# Reshaping an antibody interface against a PDZ domain

The target is a PDZ domain-containing protein from Dorylaimia, possibly just one domain of it: MSTTETVTVRMSRSDPSTIWGFRLHGGKEFSTPLVISKVTERSLSERAGLKEGDQVVSISGRSAASMFHKEAQEAIFACGDNVELVVQRY

The starting binder is an antibody Fv: VH: DVQLQESGPGLVKPSQSLSLTCTVTGYSSKISYDINWIRQFPGNKLEWMGYIDAFGTTDYNPSLKSRISITRDTSKNQFFLQLNSVTTEDTATYYCAIIYREDNYWGQGTLVTVSA VL: DIVLTQSPTIMSVSPGEKVTLTCSASSSKKGSIMYWYQQKPGSSPKVWIYSTSNLASGVPARFSGSGSGTSYSLTISSMEAEDAASYFCLQETISSMTFGGGTKLELK

Here is the predicted structure of the unmutated complex.
Amino acid sequence: MSTTETVTVRMSRSDPSTIWGFRLHGGKEFSTPLVISKVTERSLSERAGLKEGDQVVSISGRSAASMFHKEAQEAIFACGDNVELVVQRY
Amino acid sequence: DVQLQESGPGLVKPSQSLSLTCTVTGYSSKISYDINWIRQFPGNKLEWMGYIDAFGTTDYNPSLKSRISITRDTSKNQFFLQLNSVTTEDTATYYCAIIYREDNYWGQGTLVTVSA
Amino acid sequence: DIVLTQSPTIMSVSPGEKVTLTCSASSSKKGSIMYWYQQKPGSSPKVWIYSTSNLASGVPARFSGSGSGTSYSLTISSMEAEDAASYFCLQETISSMTFGGGTKLELK
Repeated sequence: MSTTETVTVRMSRSDPSTIWGFRLHGGKEFSTPLVISKVTERSLSERAGLKEGDQVVSISGRSAASMFHKEAQEAIFACGDNVELVVQRY
Repeated sequence: DVQLQESGPGLVKPSQSLSLTCTVTGYSSKISYDINWIRQFPGNKLEWMGYIDAFGTTDYNPSLKSRISITRDTSKNQFFLQLNSVTTEDTATYYCAIIYREDNYWGQGTLVTVSA
Repeated sequence: DIVLTQSPTIMSVSPGEKVTLTCSASSSKKGSIMYWYQQKPGSSPKVWIYSTSNLASGVPARFSGSGSGTSYSLTISSMEAEDAASYFCLQETISSMTFGGGTKLELK
């Protein structure tokens, strides 16, 4: 039986200079899943419920399952000041 | 082509702070890399110090975490290393580097000597 | 913390001999990415192998990389004078990077 859950994390910022407070690790060019490797304490990401270890499956409606790391970065930048991440959490 | 160049004082007194700048050229605003700081001690041992990523998130070597800070000014493509409370054991050649599969770009390195 | 052990620290090899450099990790962490660097005196490290077995651009075909888990190697099928250098392994984990102590490869 799987112990995974799917979590939708939505966060917004009023200033593009405000960091989201998460780090991505992995991606297709590394042959590893895209995962959230860090969530900065007291950040927008922490307040929105993002957690270290979350596997990113969608970035604002776009599937992340086969994204290169660089693609995922670009997709997040393209979201501007409103980001939705769908993650799988174990 | 992406190029990195370290700059800053080559001599720092003990107990002061070491401050270095990494200037990146050829860097596209659409494609952001992590910028790593790495140092090489006399005797050639390499130590990863930390990075700052495309989102501005940092991570540091635990051995340095209490005294290191990495920051950036993306409008000037500059990245900064600050190491506080230095001792002679911090004497090393300091590199900034991009490490992303085959995309590996290192500066030429700058020697920082910590001496009274 | 992960420790990368490279042995031997110094290796002297005659031209034409096969060379195997090893890099052993104290533990294996899922999602780790392994690199090898070549460094000659006076120069910055240059990536030689990325993702365990992929040769960087310009690296001669006599080089290869292999490994999994905690054990990794760089192999030169036939030693050439230009291969004399220091070689470092690097492990990138989810939150950090760790260098091995290096192996200095000398021409005998």

Numbering is sequential along each chain. The site spans target strand residues F22 to H25, S37 and K38, a helical patch at E29 and F30, and a helix bearing K70, Q73, I76 and F77. CDR-H2 sits between strand and helix, CDR-H3 covers the patch, and CDR-L3 lies against target H25 and S37.

All structures here are computed, so every binding effect is a prediction rather than a measurement. Each design mutates the incumbent, the best design so far.

## 1. Heavy-chain Y33→F/Y51→H

Heavy-chain Y33 rests against target K70, while Y51 lies against target R23 and hydrogen-bonds to it. Predicted binding by this variant trails that of the incumbent.

The K70 contact and the hydrogen bond survive, but H51 no longer packs against R23, and heavy-chain A54 and F55 lose hydrophobic contacts. CDR-H2 may sit less snugly, though neither mutation can be singled out.

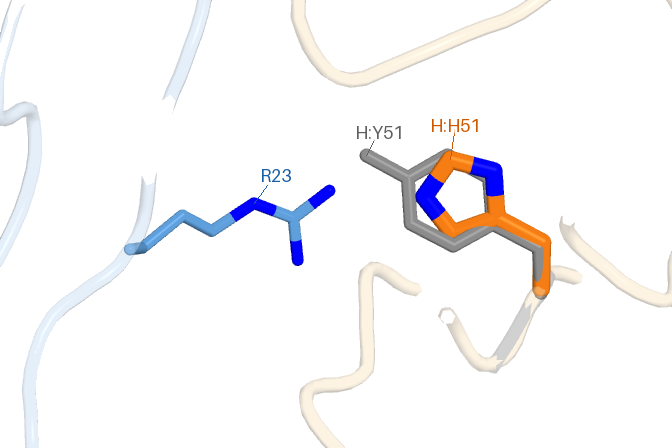
Heavy-chain Y51→H beside target R23, with the old binder laid onto the new pose, the old side chain gray, the new one orange and the target blue. Only one of the repeated predictions is pictured each time, with dashes for its possible hydrogen bonds; the text counts only contacts that most of the models share.

## 2. Heavy-chain Y51→H/Y100→F

Heavy-chain Y51 engages target R23; Y100 touches target E29, F30 and K70, hydrogen-bonding to E29. According to the prediction, the variant binds about as well as the incumbent, which stays.

H51 keeps both bond and packing this time. F100 gives up E29 but reaches target H69, and the heavy-chain S32 backbone bonds to target Q73. These gains may offset the missing hydroxyl.

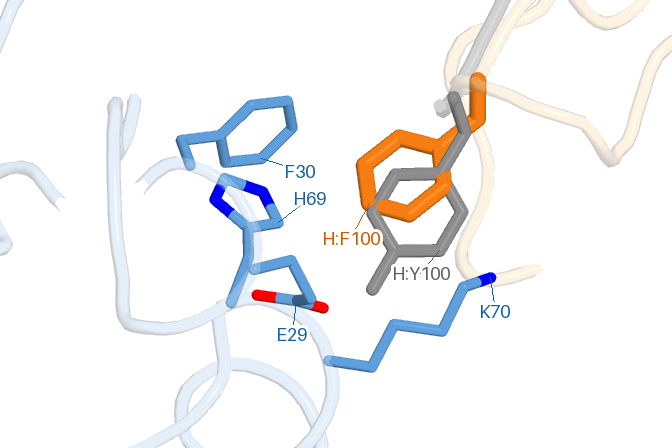
Heavy-chain Y100→F with target E29, F30, H69 and K70.

## 3. Heavy-chain D53→F/F55→L

Heavy-chain D53 forms a salt bridge with target R23, and F55 occupies a pocket lined by target F22, L24, Q73, I76 and F77. Set against the incumbent, the variant is predicted to bind more weakly.

Its placement is too uncertain to read contacts from. Removing a charge pair and shrinking the pocket residue could each contribute.

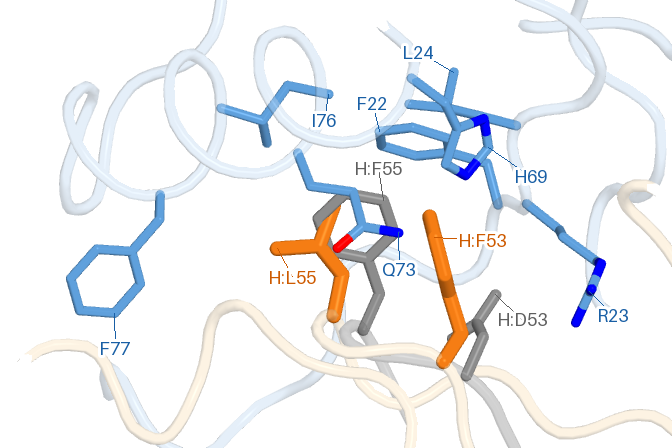
Heavy-chain D53→F/F55→L with target F22, R23, L24, I76 and F77.

## 4. Heavy-chain R101→L

Heavy-chain R101, in CDR-H3, lies across target E29 and F30 and hydrogen-bonds to the E29 backbone. Bearing R101→L, the antibody is predicted to bind more strongly, and it becomes the incumbent.

Leucine touches both residues without the hydrogen bond. It probably covers the F30 ring without the cost of partly desolvating a long, charged side chain.

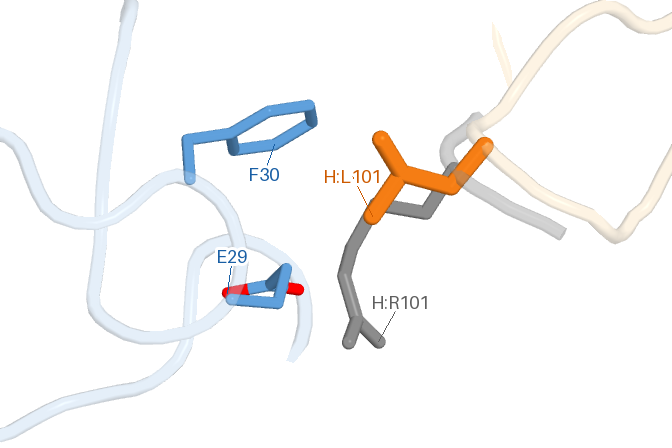
Heavy-chain R101→L with target E29 and F30.

## 5. Heavy-chain F55→V/D59→W

Heavy-chain F55 fills the pocket, and D59 makes a salt bridge with target K38. Computed binding falls far behind that of the incumbent.

No reliable binding geometry emerges. Valine is probably too small for the pocket, and tryptophan puts bulk where an acid met a lysine, but their effects cannot be separated.

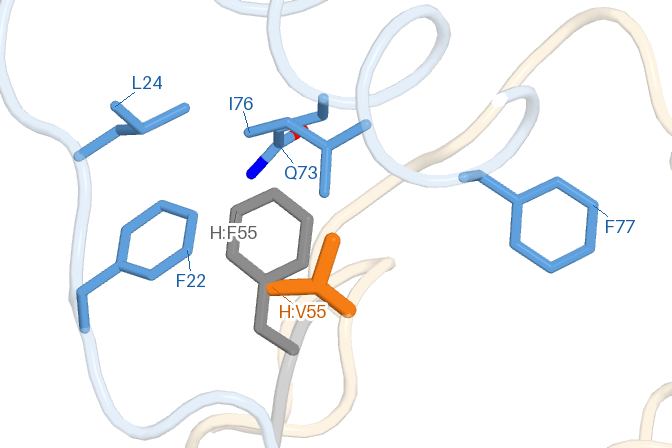
Heavy-chain F55→V with target F22, L24, Q73, I76 and F77.

## 6. Heavy-chain S32→G/light-chain I94→R

Heavy-chain S32 grazes target K70 and Q73; light-chain I94 rests on target H25 and S37. The prediction has this variant binding much like the incumbent, so neither mutation is kept.

G32 makes a backbone hydrogen bond to K70, while R94 retains H25 but loses S37. A small gain and a small loss may cancel.

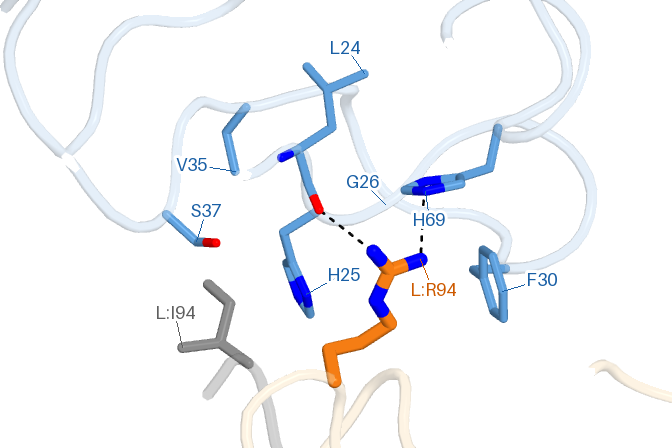
Light-chain I94→R with target H25, V35 and S37.

## 7. Heavy-chain L101→Y/light-chain T93→S

Heavy-chain L101 covers target E29 and F30, and light-chain T93 only brushes target H25. Compared with the incumbent, the variant is expected to bind far more weakly.

S93 still brushes H25. Y101 keeps only F30, heavy-chain Y100 stops packing against E29, and heavy-chain T57 loses its packing with target F22. The larger ring may unsettle CDR-H3, although it is not tested alone.

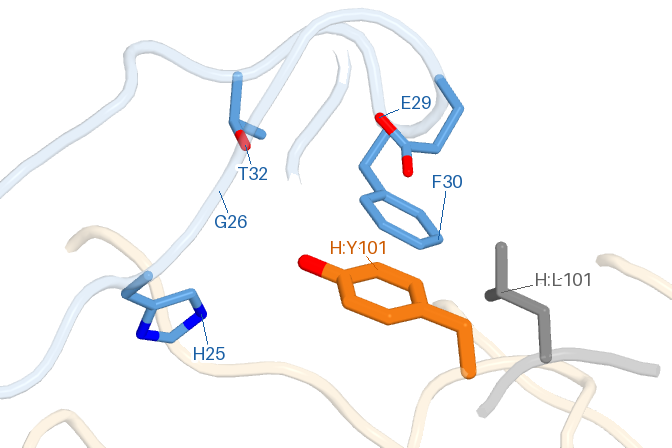
Heavy-chain L101→Y with target H25, E29, F30 and T32.

## 8. Heavy-chain A54→V

Heavy-chain A54 touches target F77 at the pocket's rim. With A54→V, the antibody binds less strongly in the model.

Valine keeps F77 and adds target Q73, while heavy-chain D59 gains a salt bridge to target R23 and loses packing against target K38. The contacts do not readily explain the decline; a branched side chain may crowd the rim.

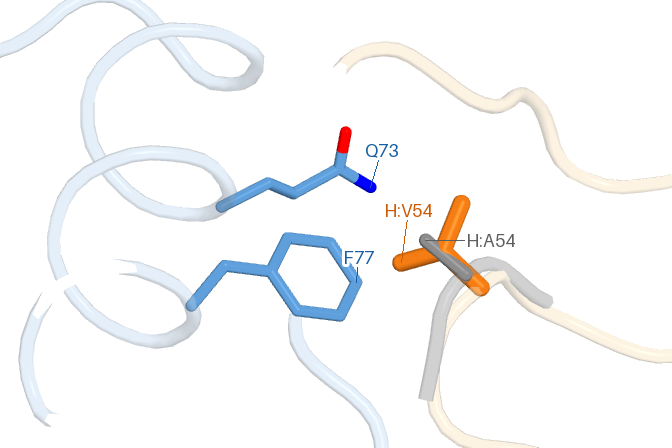
Heavy-chain A54→V with target Q73 and F77.

## 9. Heavy-chain Y33→L

Heavy-chain Y33, in CDR-H1, lies against target K70. Modelled binding by the Y33→L variant trails that of the incumbent.

Leucine finds no lasting contact. Target R23 also changes partners, losing heavy-chain D34 and gaining heavy-chain D59 and the light-chain I94 backbone. Reaching K70 seems to take a ring, since phenylalanine held that contact in design 1.

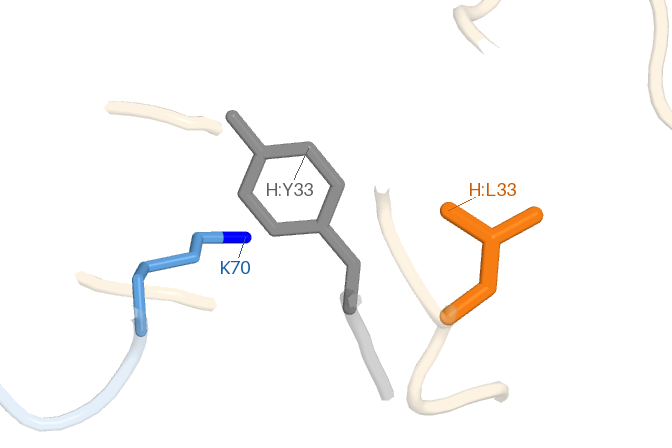
Heavy-chain Y33→L with target K70.

## 10. Heavy-chain T57→V/light-chain I33→T

Heavy-chain T57 touches target F22, R23 and K38 and hydrogen-bonds to the F22 backbone; light-chain I33 contacts target F30. According to the prediction, the variant binds better than the incumbent, and both mutations carry forward.

V57 sits against target G21 and K38 and bonds to R23 through its backbone, while T33 merely skims F30. Heavy-chain D59 replaces D34 as a salt-bridge partner of R23. CDR-H2 may settle more favorably along the strand, but the credit belongs to the pair.

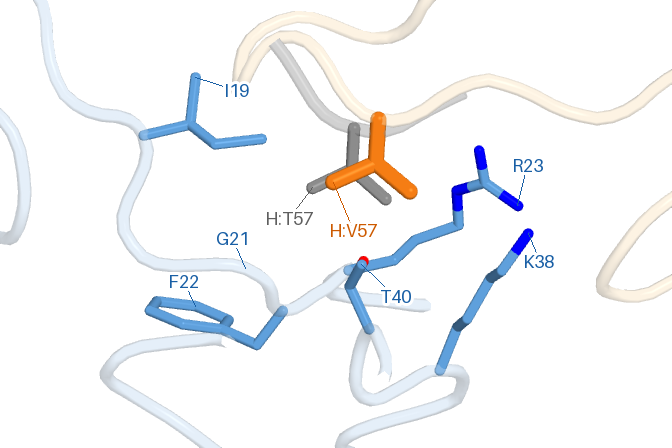
Heavy-chain T57→V with target G21, F22, R23 and K38.

## 11. Heavy-chain V57→I/Y100→K

Heavy-chain V57 meets target G21, R23 and K38, and Y100 spans target E29, F30 and K70. Side by side, variant and incumbent are predicted to bind about equally, so the incumbent stays.

I57 packs more widely, reaching target F22, but loses the backbone bond. K100 forms a salt bridge with E29 and keeps F30 while leaving K70. These look like roughly even trades.

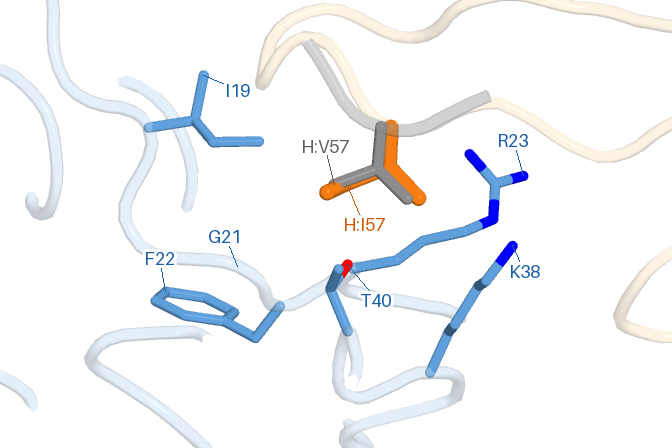
Heavy-chain V57→I with target G21, F22, R23 and K38.

## 12. Heavy-chain L101→G/light-chain T33→Y

Heavy-chain L101 covers target E29 and F30, and light-chain T33 hardly reaches F30. Bearing these mutations, the antibody is expected to bind less strongly.

Glycine leaves E29 and only grazes F30, while the new tyrosine packs against F30. Covering that ring from the light chain apparently does not replace the leucine, and glycine may also loosen CDR-H3.

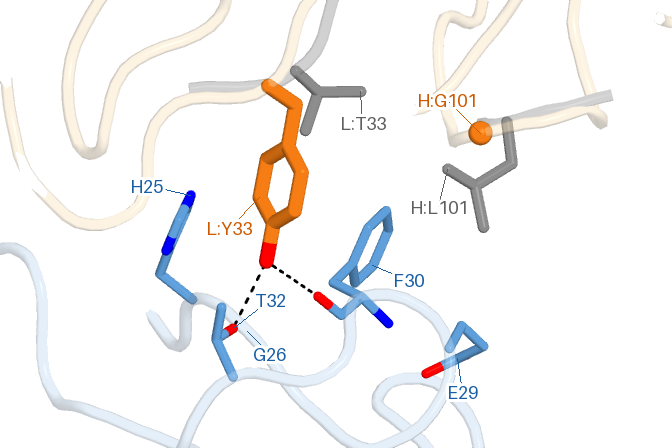
Heavy-chain L101→G/light-chain T33→Y with target H25, E29 and F30.

## 13. Heavy-chain F55→Y/Y100→H

Heavy-chain F55 sits in the pocket, and Y100 hydrogen-bonds to target E29 while touching target F30 and K70. Predicted binding lags far behind that of the incumbent.

Y55 stays in the pocket but loses target F22. H100 touches target F30 and H69, leaving E29 and K70. Disturbing both regions together may account for the size of the drop.

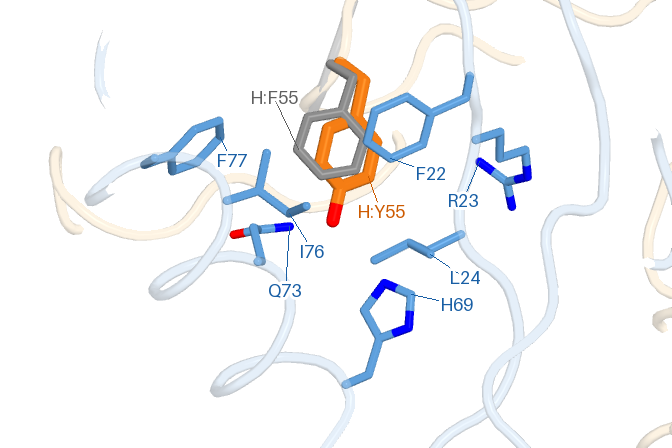
Heavy-chain F55→Y with target F22, L24, Q73, I76 and F77.

## 14. Heavy-chain D34→Q/L101→V

Heavy-chain D34 has no persistent target contact in the incumbent; L101 lies over target E29 and F30. By the prediction, this variant binds worse than the incumbent.

Q34 likewise finds no partner. V101 reaches only F30, and heavy-chain Y100 loses its packing against E29. Valine is probably too short, though removing a negative charge near target R23 could also matter.

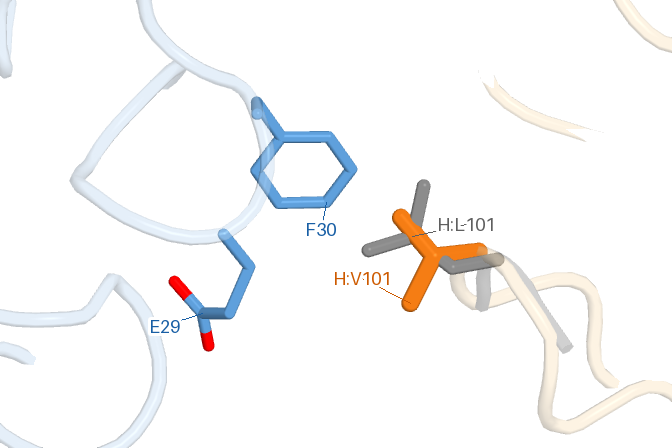
Heavy-chain L101→V with target E29 and F30.

## 15. Heavy-chain Y51→E/T58→Y

Heavy-chain Y51 hydrogen-bonds to target R23, and the T58 backbone bonds to target K38. Against the incumbent, computed binding comes out about the same, and the mutations are dropped.

E51 forms a salt bridge with R23, plausibly standing in for the tyrosine's bond. Y58 preserves the backbone bond, which needs no particular side chain.

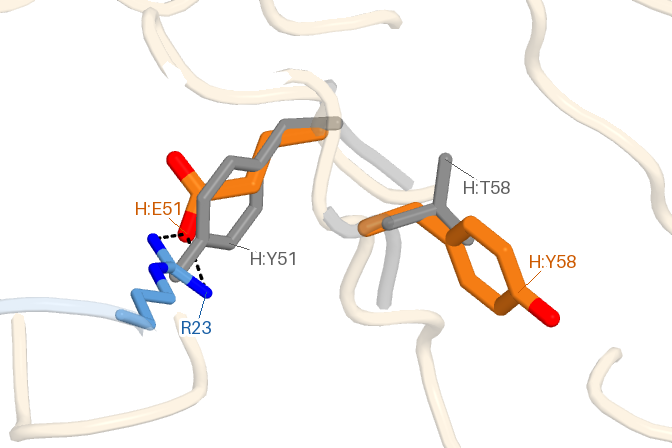
Heavy-chain Y51→E/T58→Y with target R23.

## 16. Heavy-chain F55→Y

Heavy-chain F55 contacts target F22, L24, Q73, I76 and F77. Carrying F55→Y alone, the antibody is predicted to bind less strongly.

The F22 contact goes again, as does the heavy-chain V57 backbone bond to target R23. The largely hydrophobic pocket probably accommodates a hydroxyl poorly. The steeper fall in design 13 suggests that heavy-chain Y100→H adds a cost there.

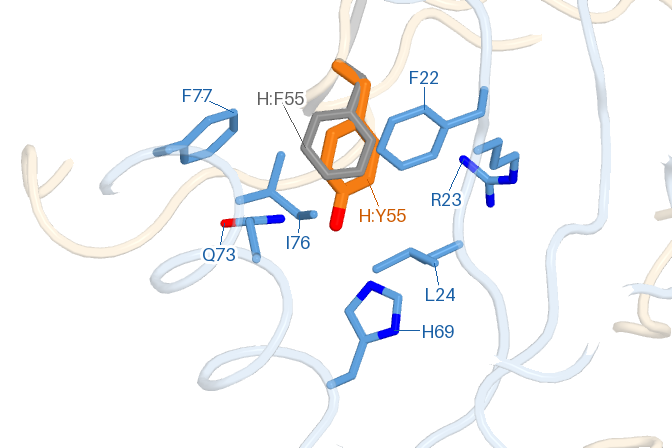
Heavy-chain F55→Y with target F22, R23, L24, I76 and F77.

## 17. Light-chain K30→V/I94→K

Light-chain K30, in CDR-L1, makes no stable target contact, while I94 rests on target H25 and S37. Predicted binding surpasses that of the incumbent, and both mutations are kept.

K94 retains both contacts and adds a backbone hydrogen bond to target R23, and the heavy-chain S32 backbone now bonds to target K70 and Q73. V30 still has no partner. Better backbone seating may explain the gain, but neither mutation is isolated.

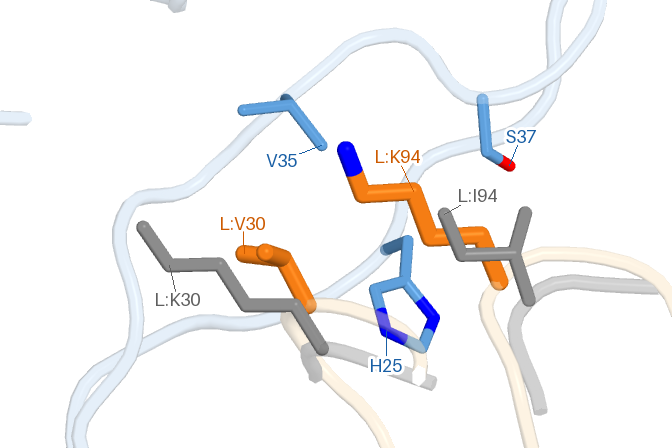
Light-chain K30→V/I94→K with target H25, V35 and S37.

## The final design and what this target wants

The best design overall is design 17: VH: DVQLQESGPGLVKPSQSLSLTCTVTGYSSKISYDINWIRQFPGNKLEWMGYIDAFGVTDYNPSLKSRISITRDTSKNQFFLQLNSVTTEDTATYYCAIIYLEDNYWGQGTLVTVSA VL: DIVLTQSPTIMSVSPGEKVTLTCSASSSKVGSTMYWYQQKPGSSPKVWIYSTSNLASGVPARFSGSGSGTSYSLTISSMEAEDAASYFCLQETKSSMTFGGGTKLELK

It carries heavy-chain T57→V/R101→L and light-chain K30→V/I33→T/I94→K. Its interface is modelled with confidence, and its predicted binding is far better than that of the starting antibody.

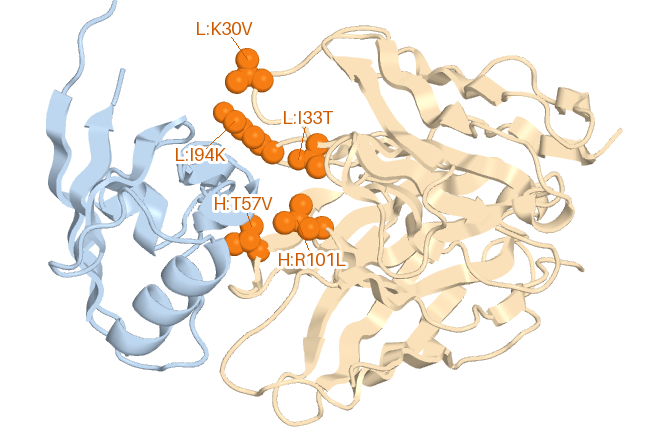
The final complex, with the target pale blue, the binder pale orange and side chains that differ from the start as orange spheres.

The predictions favor phenylalanine at heavy-chain 55, in the pocket between strand and helix. Tyrosine does worse, and both designs with smaller residues there, each with a second mutation, lose a defined pose. At heavy-chain 54, alanine is preferred to valine.

Over target E29 and F30, they favor leucine at heavy-chain 101. It beats arginine, and the paired designs containing glycine, valine or tyrosine all fall behind it. Heavy-chain 100 appears more tolerant: phenylalanine or lysine can replace tyrosine in the pairs tried, though histidine looks costly. Against target K70, heavy-chain 33 does better with tyrosine than leucine.

Target R23 and K38 are met by acidic and hydrogen-bonding groups from heavy-chain D34, Y51, D53 and D59, and every design removing one of these acids fares worse, always alongside another mutation. Valine at heavy-chain 57 and lysine at light-chain 94 are favored together with their companion mutations. Overall, the predictions favor closely sized hydrophobic side chains with charge partners nearby, and they argue against a hydroxyl in the pocket or extra bulk at its rim.